Mutations of a minibinder against a ribosomal L7Ae/L30e/S12e/Gadd45 family protein

The starting design is a helical minibinder of 63 residues, modelled against a ribosomal L7Ae/L30e/S12e/Gadd45 family protein from Eubacteriales. The target sequence may represent one domain of that protein. Every structure and every statement about binding here comes from computational prediction, not from measurement.

Target sequence: MQKNKLLSMLGIAKRAGALSMGHDAAVNSLFSKKAEAIVLACDVSQRAERDMRILAEKHGSGVCVFRADITMEEIFLACGYKAGILAVCNPEFSKKIISLINE

Starting design: MDPEAEQAFAALRAGNEDQFFSLAKRLLKESPEFQRFVREYIAGLSEEDQREFMRRLVDAADQ

Modelled complex:
Amino acid sequence: MQKNKLLSMLGIAKRAGALSMGHDAAVNSLFSKKAEAIVLACDVSQRAERDMRILAEKHGSGVCVFRADITMEEIFLACGYKAGILAVCNPEFSKKIISLINE
Amino acid sequence: MDPEAEQAFAALRAGNEDQFFSLAKRLLKESPEFQRFVREYIAGLSEEDQREFMRRLVDAADQ
């Protein structure tokens, strides 16, 4: 399983200052061009996913959006903050997190 | 203060990056002082040095 590794890596990214958590923080990261990738919890609404994909396409300069098989509660346990929308704001963390999602 | 955080700070001051990163995974999870240090330290680095530091953190977290 790569789910536990994904959650552990998200927690480290959060504590290193490379993760923005929540809708408003993720939107701000897209507009400021700090977002490298957007990660969505699997239990975020279809409307929230659609809106974020539109925003990333319009303002994200090629930032990809990934729906990961992790819940908002699992994100809370790993990161200490409950959110369904995450922006990864560092290229090195982004590459690793994407690879863990796709494994 | 967490004694391993003190070890990590001393290792970094001495240029012993391998020891610093060997301690970083646990300290980022468990030491608020270390977490704050890392964020402040990164902010003071050049873009190139930030990229390498973060690469080392990702590697440490991966193992």

The binder lies across two helical stretches of the target and their adjoining loops. On its helix 2, Leu28 rests against target Ile12 and Arg15, and Lys29 against Ile12. On helix 3, Gln35 meets Arg15, while Arg39 hydrogen-bonds to the backbone of Arg15 and covers Ala16 and Gly17. Helix 4 supplies the rest: Arg51 and Arg55 contact target Glu92, Met54 lies on Asn90, Glu92 and Phe93, and Val58 on Glu92, Phe93 and Lys96. Near the binder's C-terminus, Ala61 sits against target Met9 and Ile12, and Asp62 forms a salt bridge with Lys96.

Each variant carries one mutation in the binder and is compared with the reference, the best design up to that point. The starting design is the first reference.

1. A61F puts an aromatic ring on helix 4, where the methyl group of Ala61 touches target Met9 and Ile12. The variant is expected to be a weaker binder, and the reference stays. Phe61 keeps the contact with Ile12 but loses Met9. Although the surface is hydrophobic, the helix probably approaches it too closely for a ring to fit well.

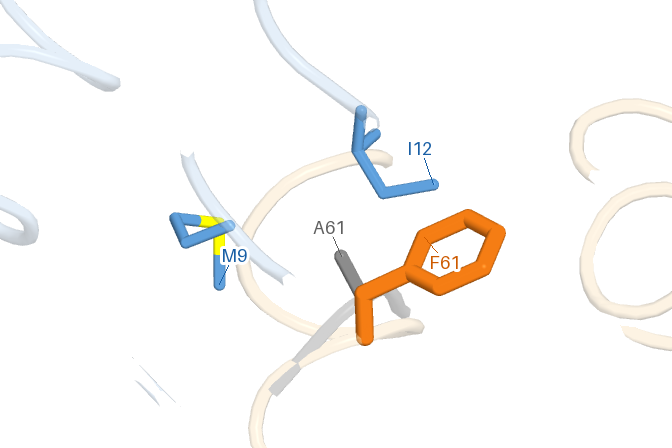
A61F beside Met9 and Ile12, with the old side chain in gray, the new one in orange and the target's residues in blue. Each close-up shows one of several predicted models, with close polar atoms joined by dashes; the text follows the consensus of the predictions, so the two can differ.

2. K29R exchanges one positive side chain for another on helix 2, where Lys29 leans on target Ile12. Predicted affinity rises, and the variant becomes the reference. Arg29 only grazes Ile12 and Arg15 of the target, so the contacts do not explain the gain.

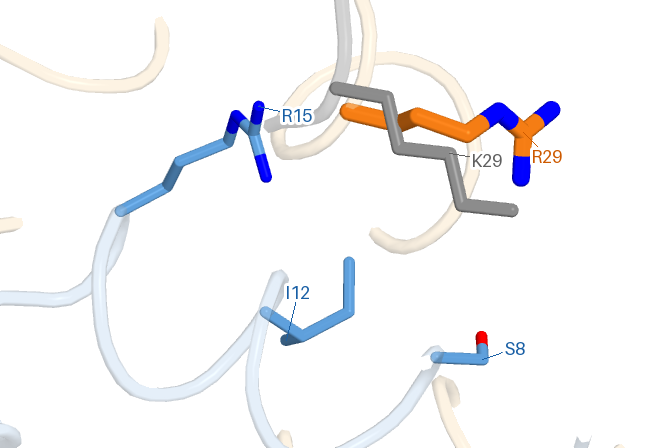
K29R with target Ser8, Ile12 and Arg15.

3. Q35S shortens a polar residue on helix 3, where Gln35 lies against target Arg15. The modelled interaction gets stronger, so Ser35 is carried forward together with Arg29. The serine makes only faint contact with Arg15. A small neutral residue may give the long arginine side chain more room to settle against the binder.

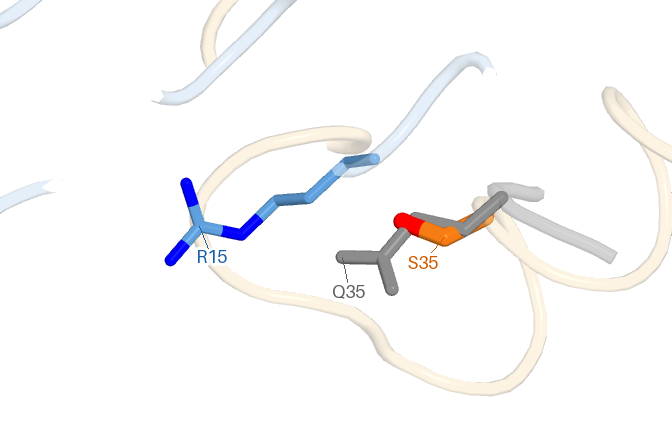
Q35S next to target Arg15.

4. S35D places a negative charge at the same position, where Ser35 just reaches target Arg15. Predicted affinity falls sharply, and serine is retained. Asp35 does form a salt bridge with Arg15, and new hydrogen bonds join the backbone of binder Ser31 to Arg15 and binder Arg39 to the backbone of target Lys14. However, Leu28 loses its packing against Arg15, and Arg39 comes off Ala16. The charge probably draws Arg15 into a different arrangement, and the new polar bonds do not repay the lost packing.

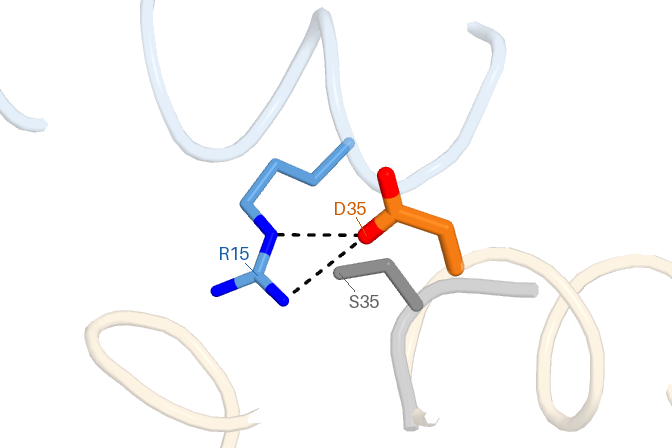
S35D next to target Arg15.

5. A61I introduces a branched hydrophobic side chain in place of Ala61, the helix 4 residue facing target Met9 and Ile12. This variant is expected to be a much weaker binder and is set aside. Ile61 keeps both contacts and adds target Phe93, which binder Leu57 now also presses against. Taken with the phenylalanine result, this suggests that extra bulk at position 61 disturbs the seating of the helix, even when it touches more of the target.

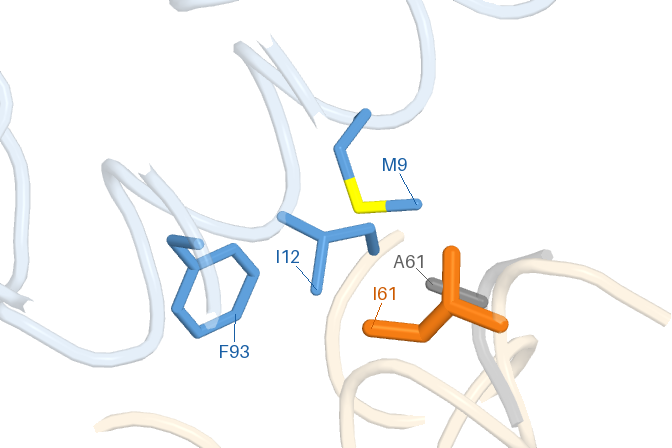
A61I with target Met9, Ile12 and Phe93.

6. K25Y replaces Lys25, a helix 2 residue in marginal contact with target Ser8 and Ile12. The modelled interaction gets much weaker, and the reference is unchanged. Tyr25 hydrogen-bonds to Ser8 and rests on Ile12. Both contacts look favorable and leave the loss unexplained, although a rigid ring may suit this edge less than a flexible lysine does.

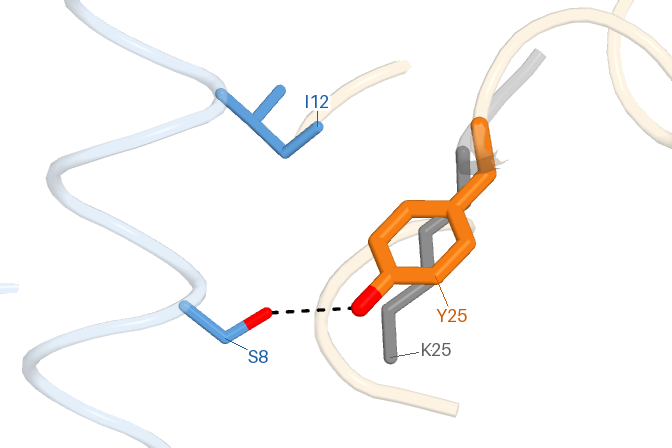
K25Y with target Ser8 and Ile12.

7. L28D puts a short acidic residue on helix 2. In the reference, Leu28 lies against target Ile12 and Arg15, and its backbone hydrogen-bonds to Arg15. Predicted affinity drops steeply, so leucine stays. Asp28 loses Ile12 and the hydrogen bond and hardly reaches Arg15. The binder shifts, bringing its Met54 onto target Ala16 and its Leu57 onto Phe93. The likely cause is the loss of a nonpolar side chain that covers Ile12 and the hydrocarbon stem of Arg15.

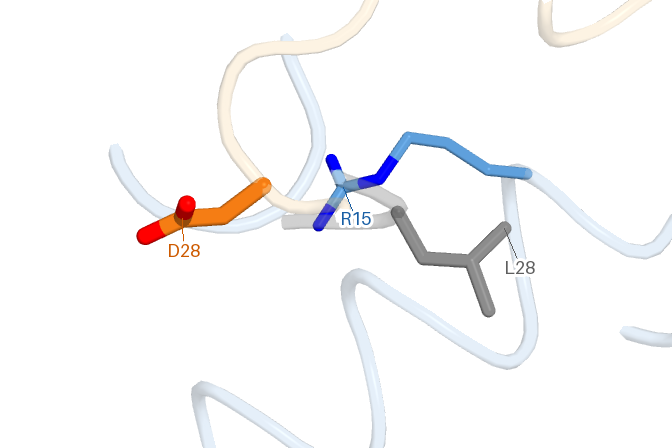
L28D near target Arg15, with the old binder superposed on the new pose.

8. V58I adds a single carbon to Val58 on helix 4, which in the reference sits among target Met9, Glu92, Phe93 and Lys96. A far weaker binder is expected, and the mutation is dropped. Ile58 touches the same residues, so the contacts give no direct explanation. One possibility is that valine already fills the space and a longer side chain holds the helix away from the target.

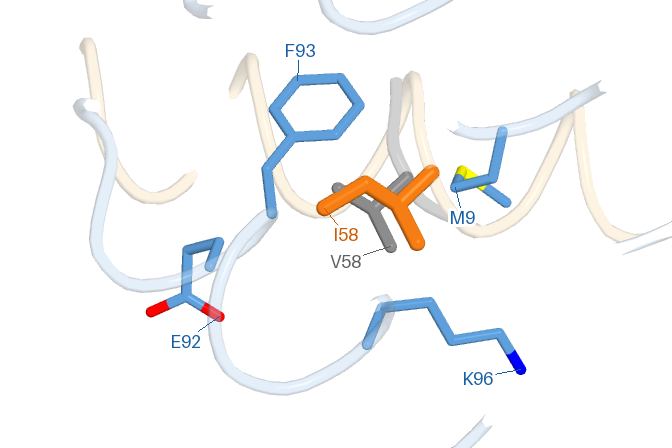
V58I among target Met9, Glu92, Phe93 and Lys96.

9. L28F enlarges Leu28, the helix 2 contact for target Ile12 and Arg15, while keeping it hydrophobic. The modelled interaction weakens greatly, and the reference stands. Phe28 preserves both contacts and the backbone hydrogen bond to Arg15, and it also reaches target Ala16. Hydrophobic character alone is therefore not enough, and the size and shape of leucine probably match this site better than a flat ring.

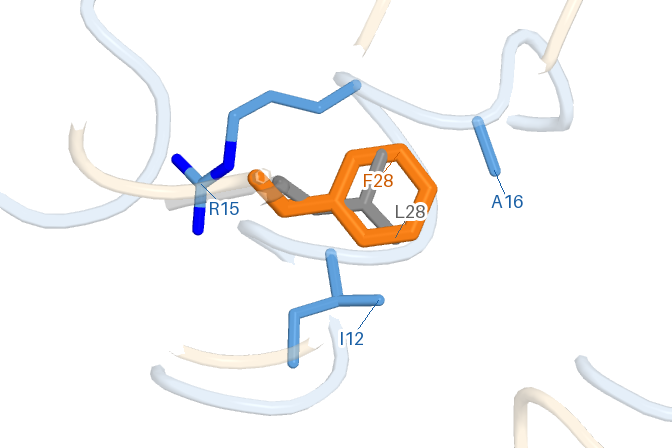
L28F with target Ile12, Arg15 and Ala16.

10. D62Y replaces Asp62 at the end of helix 4, which touches target Lys96 and forms a salt bridge with it. Predicted affinity is essentially unchanged, and the reference keeps aspartate. Tyr62 lies against Lys5, Met9 and Lys96 of the target, and its backbone hydrogen-bonds to Lys5. Either these contacts offset the lost salt bridge, or this terminal position contributes little in both forms.

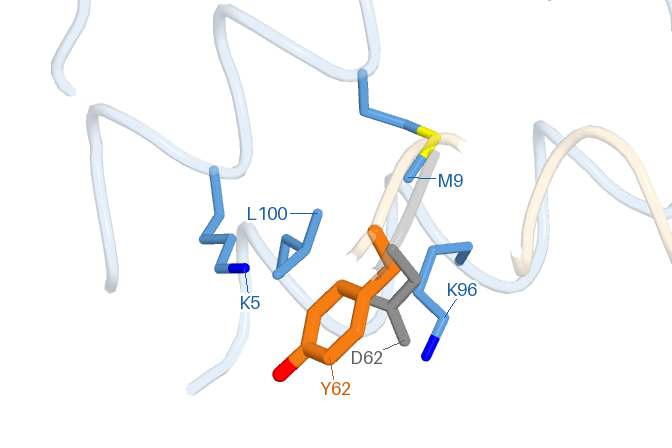
D62Y with target Lys5, Met9, Lys96 and Leu100.

11. L57S substitutes a small polar residue for Leu57 on helix 4, which only brushes target Ala16 and Phe93. The variant is expected to be a much weaker binder and is not kept. Ser57 contacts Phe93, and binder Ile42 and Met54 close onto Ala16. Meanwhile Leu28 leaves target Ile12, and Arg39 loses its hydrogen bond to the Arg15 backbone. Changes this widespread suggest that Leu57 supports the binder's own helix packing and so positions the residues that meet the target.

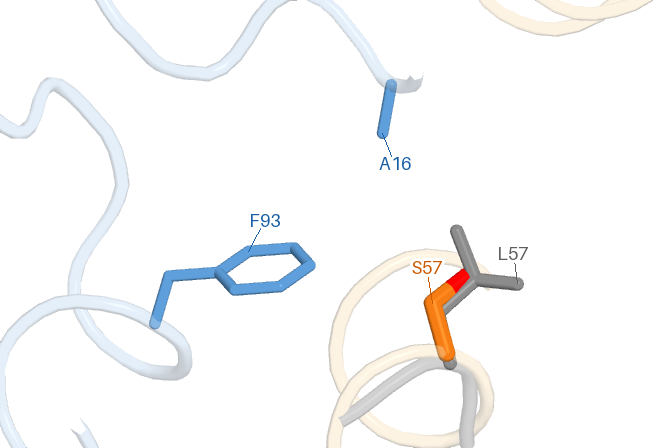
L57S with target Ala16 and Phe93.

12. R39A truncates Arg39 on helix 3, which hydrogen-bonds to the backbone of target Arg15 and covers Ala16 and Gly17. Predicted affinity falls by a large margin, so arginine remains. Ala39 makes no lasting contact with the target. A methyl group can neither reach this helix end nor donate a hydrogen bond to its backbone, which probably accounts for the loss.

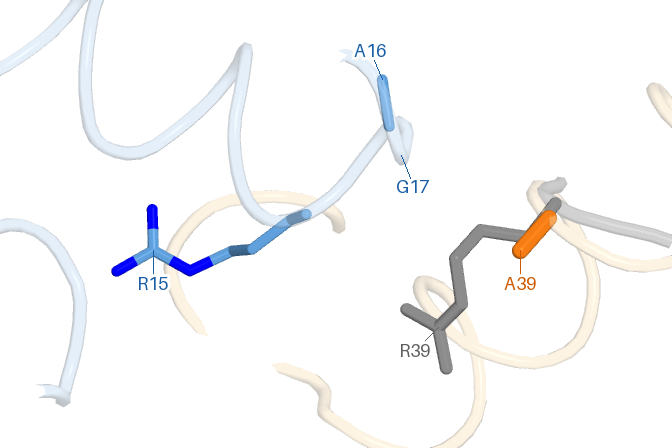
R39A with target Arg15, Ala16 and Gly17.

13. M54R brings a positive charge to helix 4, where Met54 rests on target Asn90, Glu92 and Phe93. The modelled interaction is far weaker, and the reference is retained. The prediction does not place this variant reliably on the target, so no contacts can be assigned to Arg54. Despite the nearby Glu92, the position probably needs a nonpolar side chain against Phe93, where burying a charge would be costly.

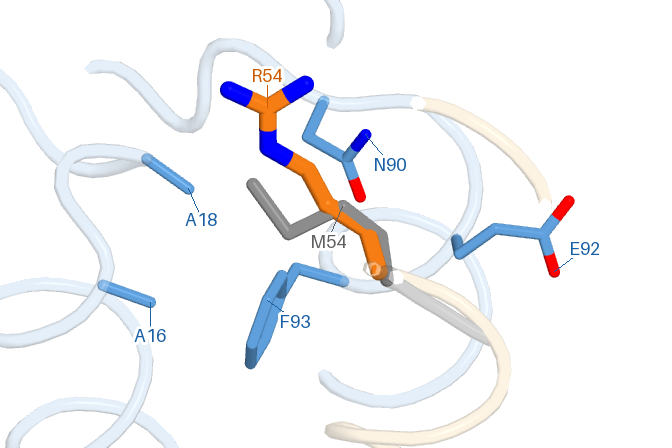
M54R with target Ala16, Ala18, Asn90, Glu92 and Phe93.

14. L28E tests a longer acidic residue in place of Leu28, which lies on target Ile12 and Arg15. The expected result is a much weaker binder, and leucine is kept. Glu28 retains Ile12 and the backbone hydrogen bond to Arg15 and gains a hydrogen bond to target Ser8, but it no longer packs against Arg15. The pose also changes: the backbone of binder Leu27 bonds to Arg15, Met54 meets Ala16, and Leu57 meets Ile12. Like aspartate, glutamate forms no salt bridge with Arg15, and it appears to be a poor substitute for the nonpolar surface of leucine.

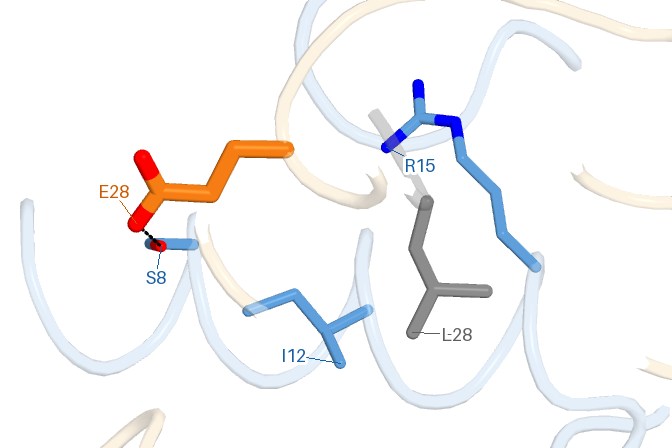
L28E with target Ser8, Ile12 and Arg15, the old binder being superposed on the new pose.

15. R51K shortens Arg51 on helix 4, which in the reference contacts target Glu92 and forms a salt bridge with it. Predicted affinity holds about level, and the reference does not change. Lys51 still lies against Glu92, but without the salt bridge. That particular bond seems to add little, as is common for ion pairs exposed to water.

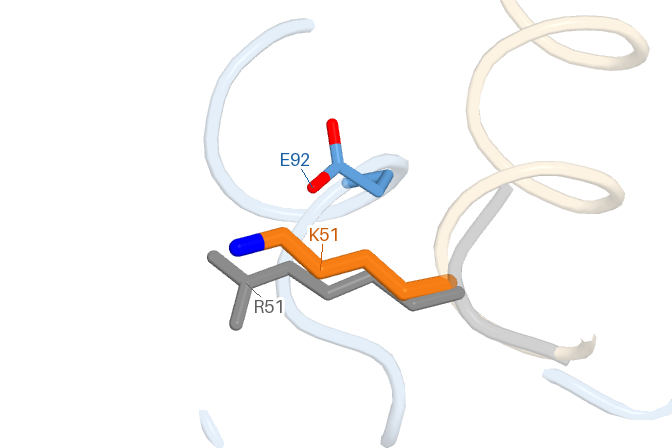
R51K next to target Glu92.

16. L28S puts a small, neutral polar residue in place of Leu28 on helix 2, opposite target Ile12 and Arg15. The modelled interaction becomes much weaker, and the variant is discarded. Ser28 has no persistent contact with the target, and binder Arg39 loses its hydrogen bond to the Arg15 backbone. In the shifted pose, binder Glu30 meets Arg15, Met54 meets Ala16, and Leu57 meets Phe93. Because serine is uncharged, the losses at position 28 are unlikely to be due to charge alone, and the close fit of leucine is the better explanation for all of them.

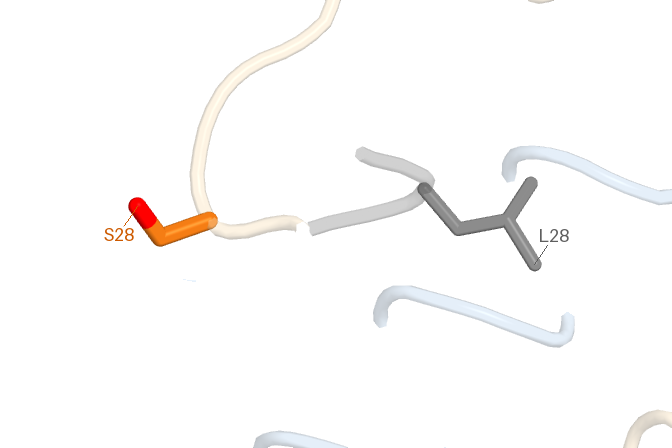
L28S, with the old binder superposed on the new pose and no target residue near enough to be drawn.

17. I42S replaces Ile42 on helix 3, a bulky hydrophobic residue in light contact with target Ala16. The variant is expected to be a stronger binder and becomes the reference, carrying Ser42 along with Arg29 and Ser35. The serine itself stays clear of the target. Binder Val38 now rests on Ala16, while Val58 loses its contact with target Met9. The benefit is probably indirect, with the smaller side chain letting helix 3 settle differently over Ala16.

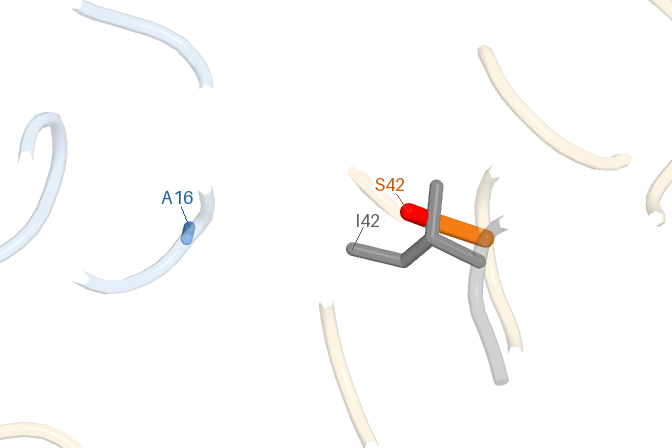
I42S near target Ala16.

18. R39Q removes the charge of Arg39, the helix 3 residue that bonds to the backbone of target Arg15 and lies over Ala16 and Gly17. The modelled interaction is about as strong as before, and the reference keeps arginine. Gln39 reproduces the hydrogen bond and both packing contacts, and binder Val58 regains target Met9. Together with the alanine result, this suggests that the position needs reach and a hydrogen-bond donor, while the positive charge is dispensable.

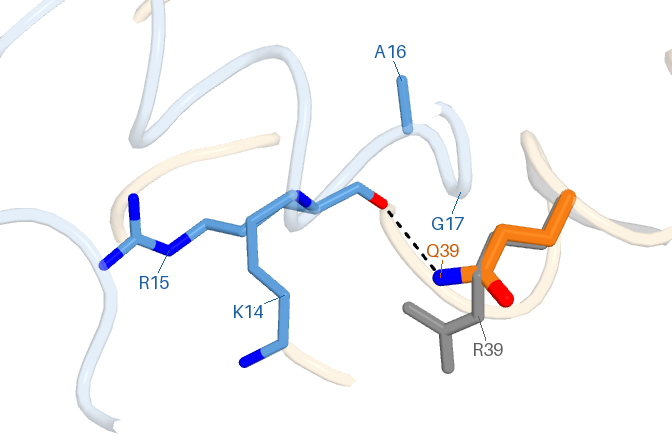
R39Q with target Lys14, Arg15, Ala16 and Gly17.

The best design overall is variant 17, which combines K29R, Q35S and I42S. It is expected to be a much stronger binder than the starting design, and its interface is predicted with confidence. None of the three new side chains is itself a main contact with the target.

Final design: MDPEAEQAFAALRAGNEDQFFSLAKRLLRESPEFSRFVREYSAGLSEEDQREFMRRLVDAADQ

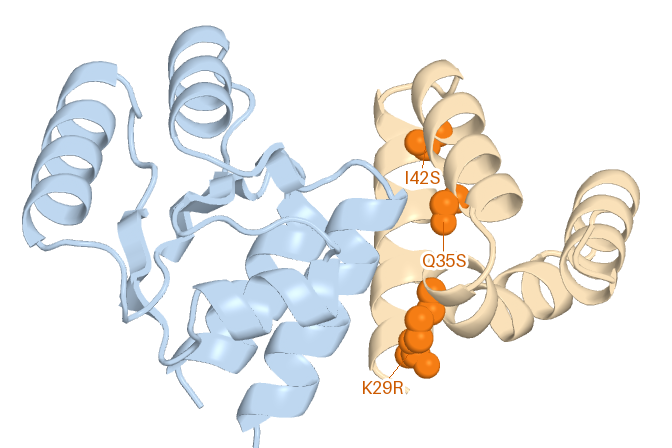
The whole final complex, with the target in pale blue, the binder in pale orange and the side chains that differ from the start as orange spheres.

Against this target, the predictions favor closely fitted nonpolar side chains on the surface formed by Met9, Ile12, Ala16 and Phe93. The binder positions that carry this contact are Leu28 against Ile12 and Arg15, Met54 and Val58 around Phe93, and a small Ala61 against Met9 and Ile12. Val38 adds contact with Ala16, and Leu57 appears to brace the arrangement. Position 39 needs a long hydrogen-bond donor, arginine or glutamine, to reach the backbone of target Arg15.

Around this core, the predictions favor arginine over lysine at binder position 29 and a small serine at positions 35 and 42. The salt bridges from Arg51 to target Glu92 and from Asp62 to Lys96 appear replaceable, since lysine and tyrosine, respectively, leave predicted affinity about the same. The predictions argue against added bulk at positions 28, 58 and 61, tyrosine at 25, and polar or charged replacements at 28, 54 and 57. They also argue against placing an acid at 28 or 35, or an arginine at 54, simply because an opposite charge lies nearby on the target.